Side-chain swaps in an antibody against ribonuclease P protein component 4

The target is ribonuclease P protein component 4, from archaea of the TACK group: MPSGHIHDMKEVREIAERNIRELLDLALKIFHKDRELARRYVDMAFRIAMKTRTRIPKEYKRLVCRKCRNLLIPGVNCRVRLQPRREPHVVVTCLNCGRMVRYLIKRRRKSSMEPLTETKS

The starting binder is an antibody Fv with heavy (VH) and light (VL) variable domains: VH: EVQLVQSGAEVKKPGESLKISCKGSGYFFNYFAIGWVRQMPGKGLEWMGMIYPIIDETRYSPSFQGQVTISADKSITTAYLQWSSLKASDTAMYYCARFPGKGVDDLEFPWGQGTLVTVSS VL: DIVMTQTPLSSPVTLGQPASISCRSSQSLLHSDGDTYLSWLQQRPGQPPRLLIYKVSTRDSGVPDRFSGSGAGTDFTLKISRVEAEDVGVYYCMQNLQYPYTFGGGTKVEIK

Here is the predicted structure of the unmutated complex.
Amino acid sequence: MPSGHIHDMKEVREIAERNIRELLDLALKIFHKDRELARRYVDMAFRIAMKTRTRIPKEYKRLVCRKCRNLLIPGVNCRVRLQPRREPHVVVTCLNCGRMVRYLIKRRRKSSMEPLTETKS
Amino acid sequence: EVQLVQSGAEVKKPGESLKISCKGSGYFFNYFAIGWVRQMPGKGLEWMGMIYPIIDETRYSPSFQGQVTISADKSITTAYLQWSSLKASDTAMYYCARFPGKGVDDLEFPWGQGTLVTVSS
Amino acid sequence: DIVMTQTPLSSPVTLGQPASISCRSSQSLLHSDGDTYLSWLQQRPGQPPRLLIYKVSTRDSGVPDRFSGSGAGTDFTLKISRVEAEDVGVYYCMQNLQYPYTFGGGTKVEIK
């Protein structure tokens, strides 16, 4: 029983990750035609992730709002601000729900969405 | 460092097709818009249009709608500007640039070095 | 389309003296997010354009303090407090508030 549970959990997570990727790719594909359908695909991906205790893959994490489940496309539906504080960081604001996420910037300042360190707000 | 590197100069005859390229590096190419700008000899800058590679969404200036095709290949981080049938009036310098999106503070606003296209009979 | 009108077309200036370039938009460039989407670009002879100033008055990294931008709504100004030889070129205002993005006609700054 214990070893079967471990094996089942790995297979469940692998299948879930594949399905999450497929849904997020569908959301990206349909976004410019139907934003609400794109949001529903993202929501379905999050529901699968929660149900299976699977993380959203790293390459998609900055593309989605965790609060309202919309895609986040800079210059379309999210705001990106460079904020000088004790350490320079980027604030990404979802324009649908107002959620803000902060990312630290390495000293060689580049496109601000580089995922070196995420700070929670 | 953020860079946009364009394909080399072209000499063409009227009626020929052409596809010029703009390769981005040093940033998350697919997440930001790439625009194309025409500068006719001795003239100012004209925004031709742009693409958001991650969602494959293009926008064209009305003056260029139907005259050119803007596309991207996300896997090699490259945007394209393409003519199906060149005219002598297409003789110009063509720049690509990563245009700042509305509400986006990451403002390196890099430009490519330009691609000179000469179309003469 | 938002029309961007620059004056003067040419600005010959004595080395070390100030230069002032005006840009007027056909409609307000203020967005509901509180930002004004007006940029200034410099194009030196034979080079691609380079960002100088964005959001009316914020200098890009590495841009000298002698460049300053001001204005609001539809009226904007780029000032060069003391023109240097390296400042020769054409200066453009640009709006990125709405599509299509548009440029001013350009102002040539040259040393007389």

The site on the target spans helices (Leu28, Lys29, Phe31, His32, Leu63), a loop from Ile73 to Val76 and a strand from Cys78 to Arg81, along with Leu95 and part of the tail from Pro115 onward. Numbering is sequential along each chain. Antibody residues carry a VH or VL label, and unlabelled residues belong to the target.

Every structure and outcome here is a model's prediction, plausible but untested by experiment. Each candidate is made from the best design so far, called the working design, and compared with it.

1. Versus the starting design, the candidate with VH Gly103Tyr and VH Asp106Asn is probably a far stronger binder. The start has no reliable placement on the target, but now the third heavy-chain loop, CDR-H3, settles along the strand. The tyrosine rests against Gly75, Val76, Arg79 and Leu95 and forms a backbone-to-backbone hydrogen bond with Val80, while the asparagine bonds to the backbone of Leu82. Added packing and the removal of a charge may both help. Both swaps carry forward.

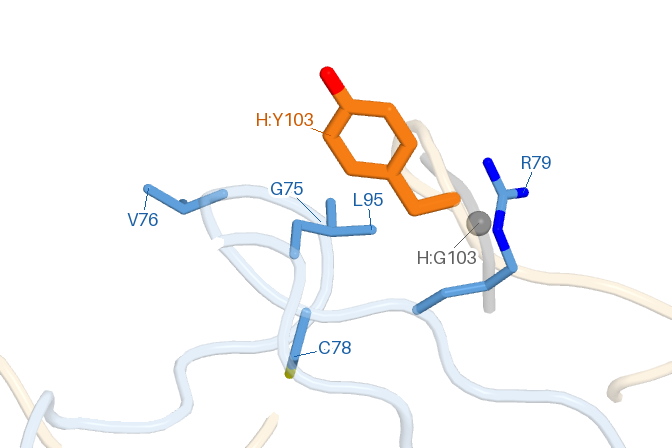
VH Gly103Tyr beside Gly75, Val76, Arg79 and Leu95, with the old residue in gray, the new in orange and the target's in blue. Throughout, dashed lines are the polar contacts of just the one model drawn; some don't hold up in repeat predictions, and the text doesn't count them.

2. Judged against the working design, VH Phe28Lys with VH Glu108Tyr gives a looser predicted hold. In CDR-H1, the phenylalanine lies against Arg62 and Leu63, whereas lysine finds no lasting partner. VH position 108 has none before or after. The antibody shifts, and VH Tyr31 trades its hydrogen bonds to the Arg62 and Leu72 backbones for one to Glu59. Losing the ring is a plausible cause, though the swaps are not separated. Neither is kept.

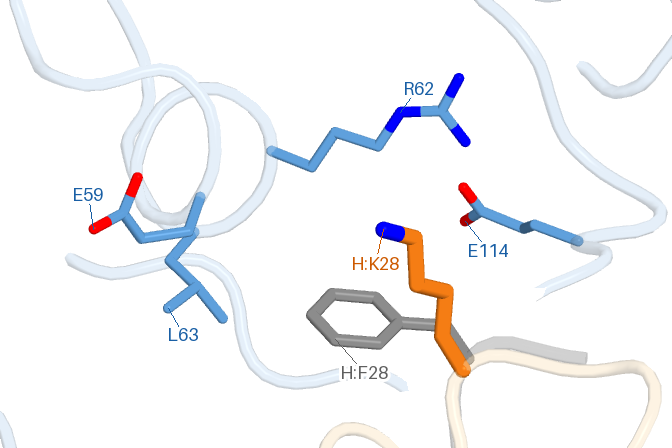
VH Phe28Lys near Glu59, Arg62, Leu63 and Glu114.

3. Once VH Phe28Pro and VH Val104Thr are in place, the antibody is expected to bind far more loosely. The first removes the ring that meets Arg62 and Leu63, and the second puts a polar group where valine grazes Val80. No dependable complex emerges, so there are no new contacts to inspect. Proline may distort CDR-H1, but either swap could contribute, and both are dropped.

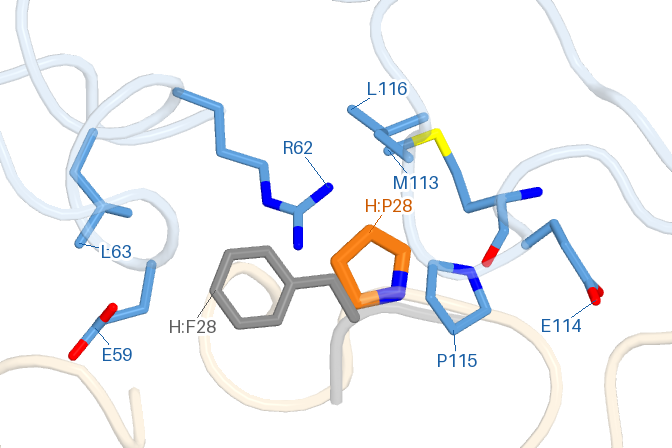
VH Phe28Pro overlaid on the working design's pose, near Arg62, Leu63 and Met113 to Leu116.

4. The VH Ile55Pro candidate is probably a much weaker binder than the working design. This CDR-H2 isoleucine nestles against Phe31 and Ile73, a natural hydrophobic match. With proline, the model cannot place the antibody with any certainty. Proline offers less reach and restricts the backbone, either of which could spoil the fit. Isoleucine stays.

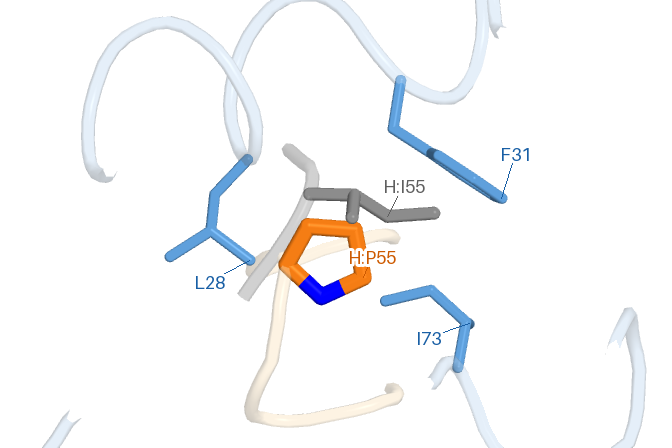
VH Ile55Pro with Leu28, Phe31 and Ile73.

5. With VH Tyr52His, the modelled hold is firmer than the working design's. Both rings sit against Ile73, but histidine lacks the tyrosine's hydrogen bond to the Pro74 backbone. Elsewhere, VH Phe32 gains contact with Val80. A smaller ring in CDR-H2 may let its neighbours settle differently, although the local contacts do not explain the gain. The histidine joins the working design.

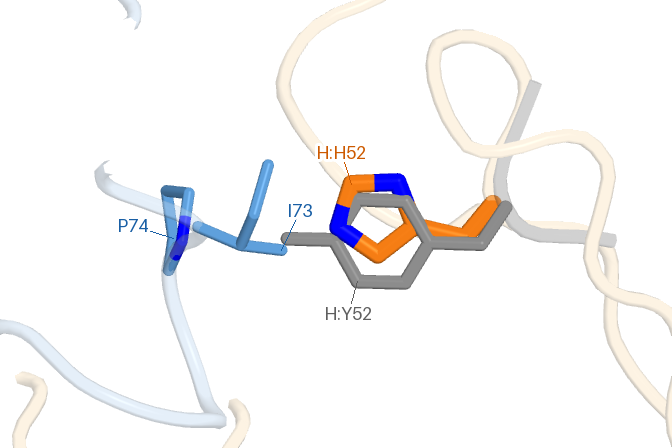
VH Tyr52His beside Ile73 and Pro74.

6. After VH Phe28Gly, the antibody is predicted to bind more loosely. In the working design the ring now leans on Met113, and glycine has no side chain to replace it. VH Tyr31 loses its bonds to the Arg62 and Leu72 backbones, and VH Phe32 leaves Val80. A new salt bridge from VH Asp105 to Arg81 apparently fails to compensate, so phenylalanine remains.

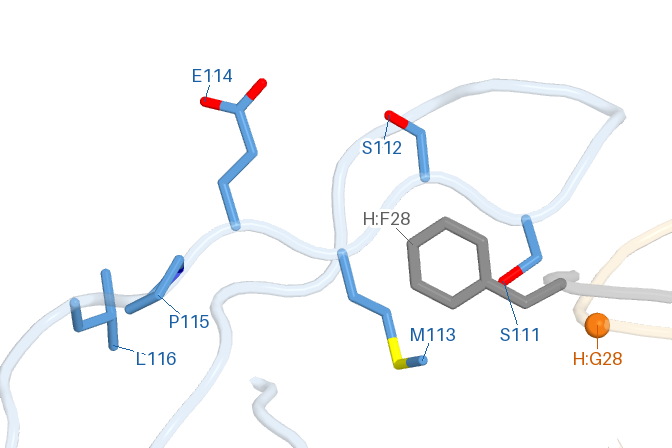
VH Phe28Gly alongside Ser111 to Leu116.

7. Versus the working design, VL Asp60Glu probably makes an equally good binder. This CDR-L2 position has no steady contact with the target in either form. The swap keeps the negative charge and adds one methylene group, which presumably changes little at the interface. It is not adopted.

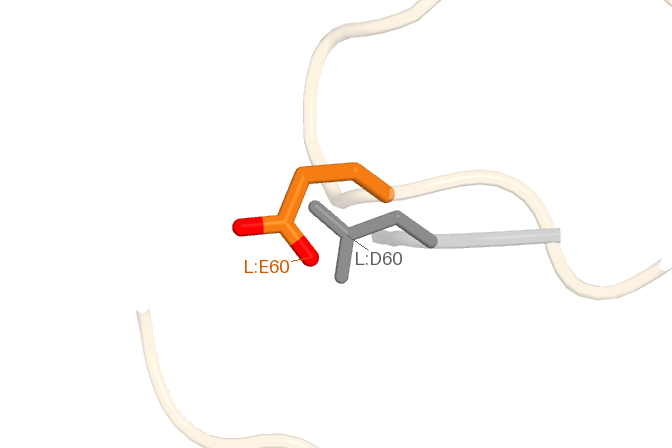
VL Asp60Glu, with no target residue close enough to draw.

8. The predicted hold of the VH Gly101Gln candidate is neither firmer nor looser than the working design's. In CDR-H3, glycine just brushes Gly75, and glutamine brushes both Pro74 and Gly75. VH His52 gains a bond to the Pro74 backbone, VH Val104 meets Pro74 and Val80, and VL Lys55 no longer sits near the like-charged Arg79. These changes look helpful yet bring no clear benefit, and the swap is set aside.

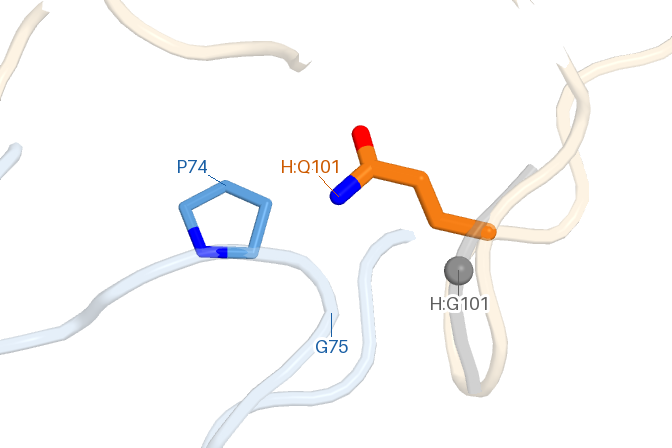
VH Gly101Gln next to Pro74 and Gly75.

9. Once VH Tyr103Gly is made, the antibody is expected to bind more loosely. Glycine keeps the backbone bond with Val80 but gives up the packing against Gly75, Val76, Arg79 and Leu95. The antibody moves, and despite some new contacts, VH Asp105 loses its backbone bond with Val80 and its contact with Arg81. This reversal isolates the tyrosine from the first candidate's pair and suggests that its side chain matters. Tyrosine stays.

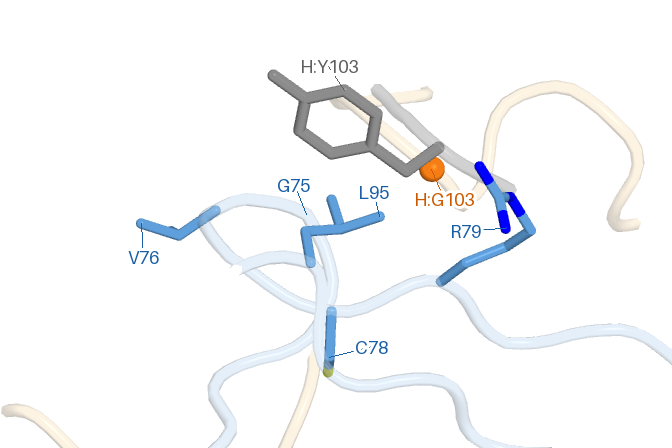
VH Tyr103Gly among Gly75, Val76, Arg79 and Leu95.

10. Combining VH Gly26Tyr, VH Tyr31Gln, VH Tyr103Val and VH Asp105Met probably gives a far weaker binder than the working design. The new tyrosine only skims Met113, much as glycine skims Lys110, and the glutamine lacks the old bonds to Arg62 and Leu72. In the shifted complex, valine loses Val76 and the backbone bond with Val80. Methionine lies against Arg79 and Arg81 without the aspartate's backbone bonds to Val80 and Leu82. Unpairing CDR-H3 from the strand may be the main cost, but no single swap can be blamed. None is kept.

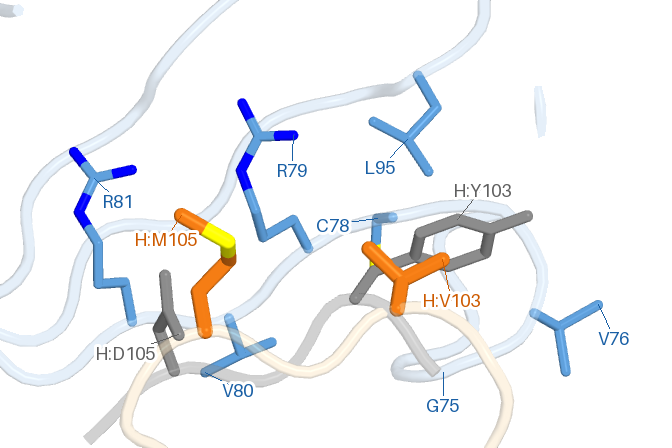
VH Tyr103Val and VH Asp105Met with Gly75, Val76, Cys78 to Arg81 and Leu95.

11. Judged against the working design, VH Phe28Gly with VH Gly101Gln leaves the computed hold about the same. The Met113 contact disappears, and glutamine lightly touches Pro74 and Gly75. As the antibody shifts, VH Tyr31 lets go of Arg62, Leu72 and Pro74, while CDR-H3 gains packing on Pro74 and Leu82 and a salt bridge to Arg81. Since removing the ring alone hurts, glutamine seems to offset the loss. The working design is unchanged.

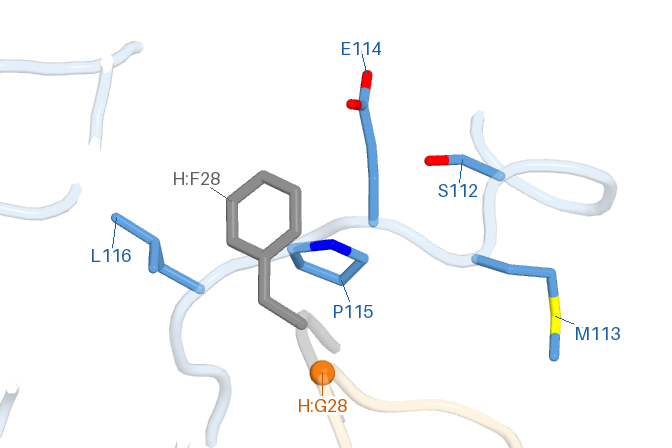
VH Phe28Gly near Ser112 to Leu116.

12. With VH Tyr31Val in place, the antibody is predicted to bind as before. Tyrosine bonds to the Arg62 and Leu72 backbones and presses on Leu63, Leu72 and Pro74. Valine keeps only Pro74, and VH Tyr103 also loses touch with Gly75. The contacts do not explain this tolerance, a reminder that a well-connected residue can be replaceable. The swap is not carried forward.

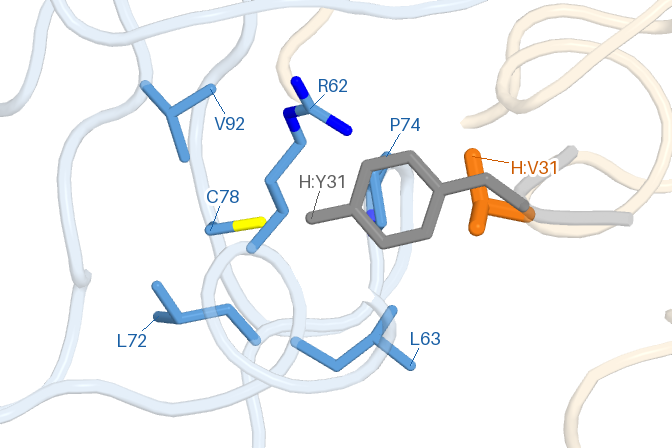
VH Tyr31Val with Arg62, Leu63, Leu72 and Pro74.

13. The candidate carrying VH Phe29Val, VH His52Gln, VH Ile54Val and VH Ile55Val probably binds as well as the working design. VH position 29 has no stable contact either way, and glutamine only grazes Ile73 and Pro74 where histidine rests on Ile73. VH Val54 keeps Leu63 and trades Leu28 for Ile73, while VH Val55 keeps Ile73 and trades Phe31 for Leu28. The smaller side chains seem to cover the hydrophobic patch adequately, though new CDR-H1 contacts could mask a cost. None is adopted.

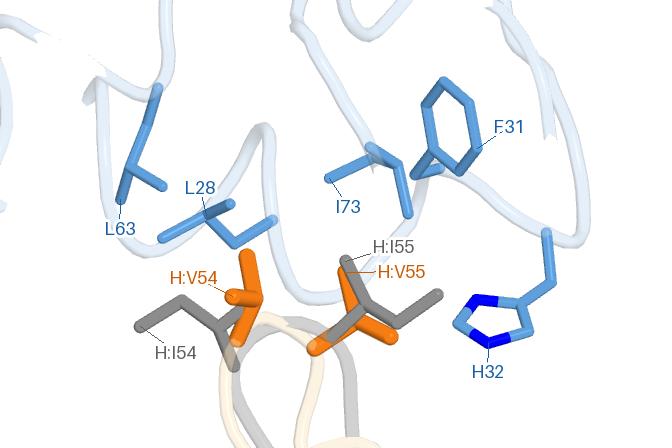
VH Ile54Val and VH Ile55Val facing Leu28, Phe31, His32, Leu63 and Ile73.

14. VH Tyr103Met makes the predicted hold far looser than the working design's. Methionine still reaches Gly75, Val76, Arg79 and Leu95 and keeps the backbone bond with Val80, although the antibody shifts. A flat, rigid ring may suit this surface better than a flexible chain, but the contacts do not explain why methionine costs more than glycine. Tyrosine is retained.

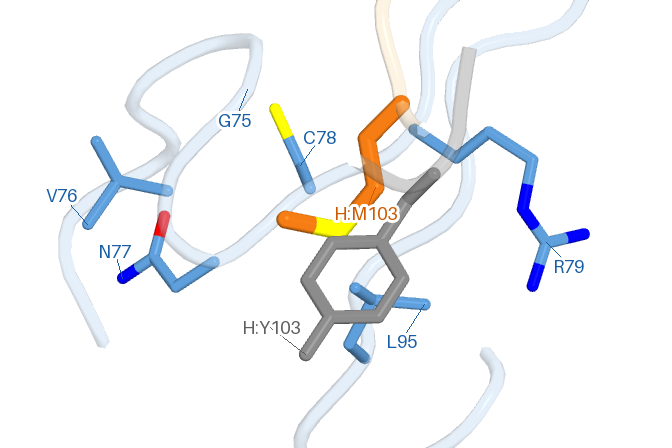
VH Tyr103Met beside Gly75 to Arg79 and Leu95.

15. Once VH His52Tyr, VH Gly101Gln, VH Val104Lys and VL Asp60Glu are combined, the antibody is expected to bind more tightly. Tyrosine keeps Ile73 and restores the bond to the Pro74 backbone. Glutamine bonds to that backbone too and lies against Pro74 and Gly75, which glycine hardly reaches. Lysine turns a glancing contact with Val80 into fuller packing, plausibly through its long hydrocarbon stem, and the glutamate has no steady partner. The antibody shifts, and VH Tyr31 releases Arg62, Leu72 and Pro74. Earlier single comparisons favor histidine and find the glutamine and glutamate neutral, so the gain may come from lysine or from the combination. All four carry forward.

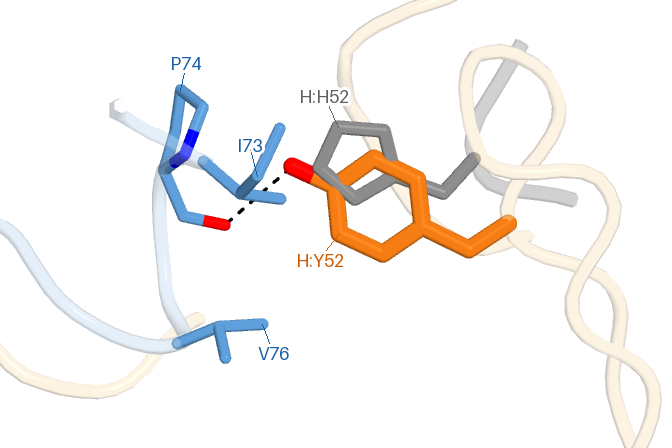
VH His52Tyr with Ile73, Pro74 and Val76.

16. Versus this new working design, the VH Phe28Gly candidate is probably the weaker binder. The ring skims Pro115, Thr117, Thr119 and Ser121, whereas glycine only brushes Glu114 and Pro115. The antibody repositions and gains tail contacts, including a salt bridge from VH Arg98 to Glu118, but VH Gln101 loses its packing on Pro74 and Gly75. The ring may help orient the antibody despite its light touch, and it stays.

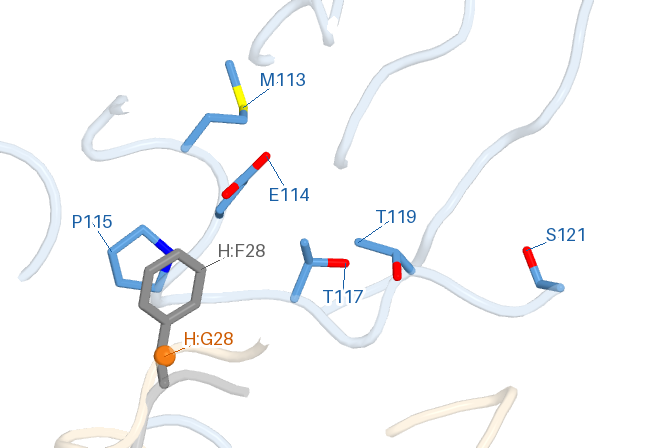
VH Phe28Gly near Met113 to Pro115, Thr117, Thr119 and Ser121.

The best design overall is candidate 15, which has a confidently modelled interface and is predicted to bind far better than the start. It differs from the start by VH Gly101Gln, VH Gly103Tyr, VH Val104Lys, VH Asp106Asn and VL Asp60Glu.

Its sequence is: VH: EVQLVQSGAEVKKPGESLKISCKGSGYFFNYFAIGWVRQMPGKGLEWMGMIYPIIDETRYSPSFQGQVTISADKSITTAYLQWSSLKASDTAMYYCARFPQKYKDNLEFPWGQGTLVTVSS VL: DIVMTQTPLSSPVTLGQPASISCRSSQSLLHSDGDTYLSWLQQRPGQPPRLLIYKVSTRESGVPDRFSGSGAGTDFTLKISRVEAEDVGVYYCMQNLQYPYTFGGGTKVEIK

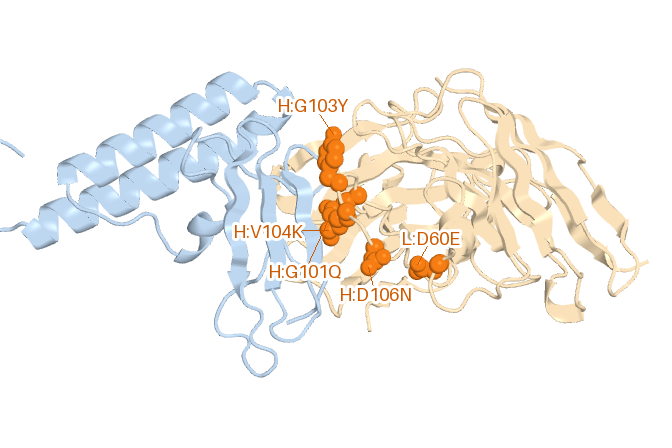
The final complex, with the target in pale blue, the antibody in pale orange and side chains that differ from the start as orange spheres.

Against this target, the predictions favor a CDR-H3 that pairs with the backbone at Val80 and lays VH Tyr103 across Gly75, Val76, Arg79 and Leu95. Around that anchor they favor, as a set, a long side chain at VH position 104 to reach Val80 and hydrogen-bond donors at VH positions 52 and 101 for the Pro74 backbone. VH Asp105 sits against Arg81.

They also favor branched hydrophobic residues at VH positions 54 and 55, facing Leu28, Phe31 and Ile73, and phenylalanine at VH position 28. There is some freedom at VH position 31, which accepts valine, and at VL position 60, which takes either acidic residue. The changes to avoid are proline at VH position 55, removal of the ring at VH position 28 without compensation, and replacement of VH Tyr103, even by a residue that appears to make the same contacts.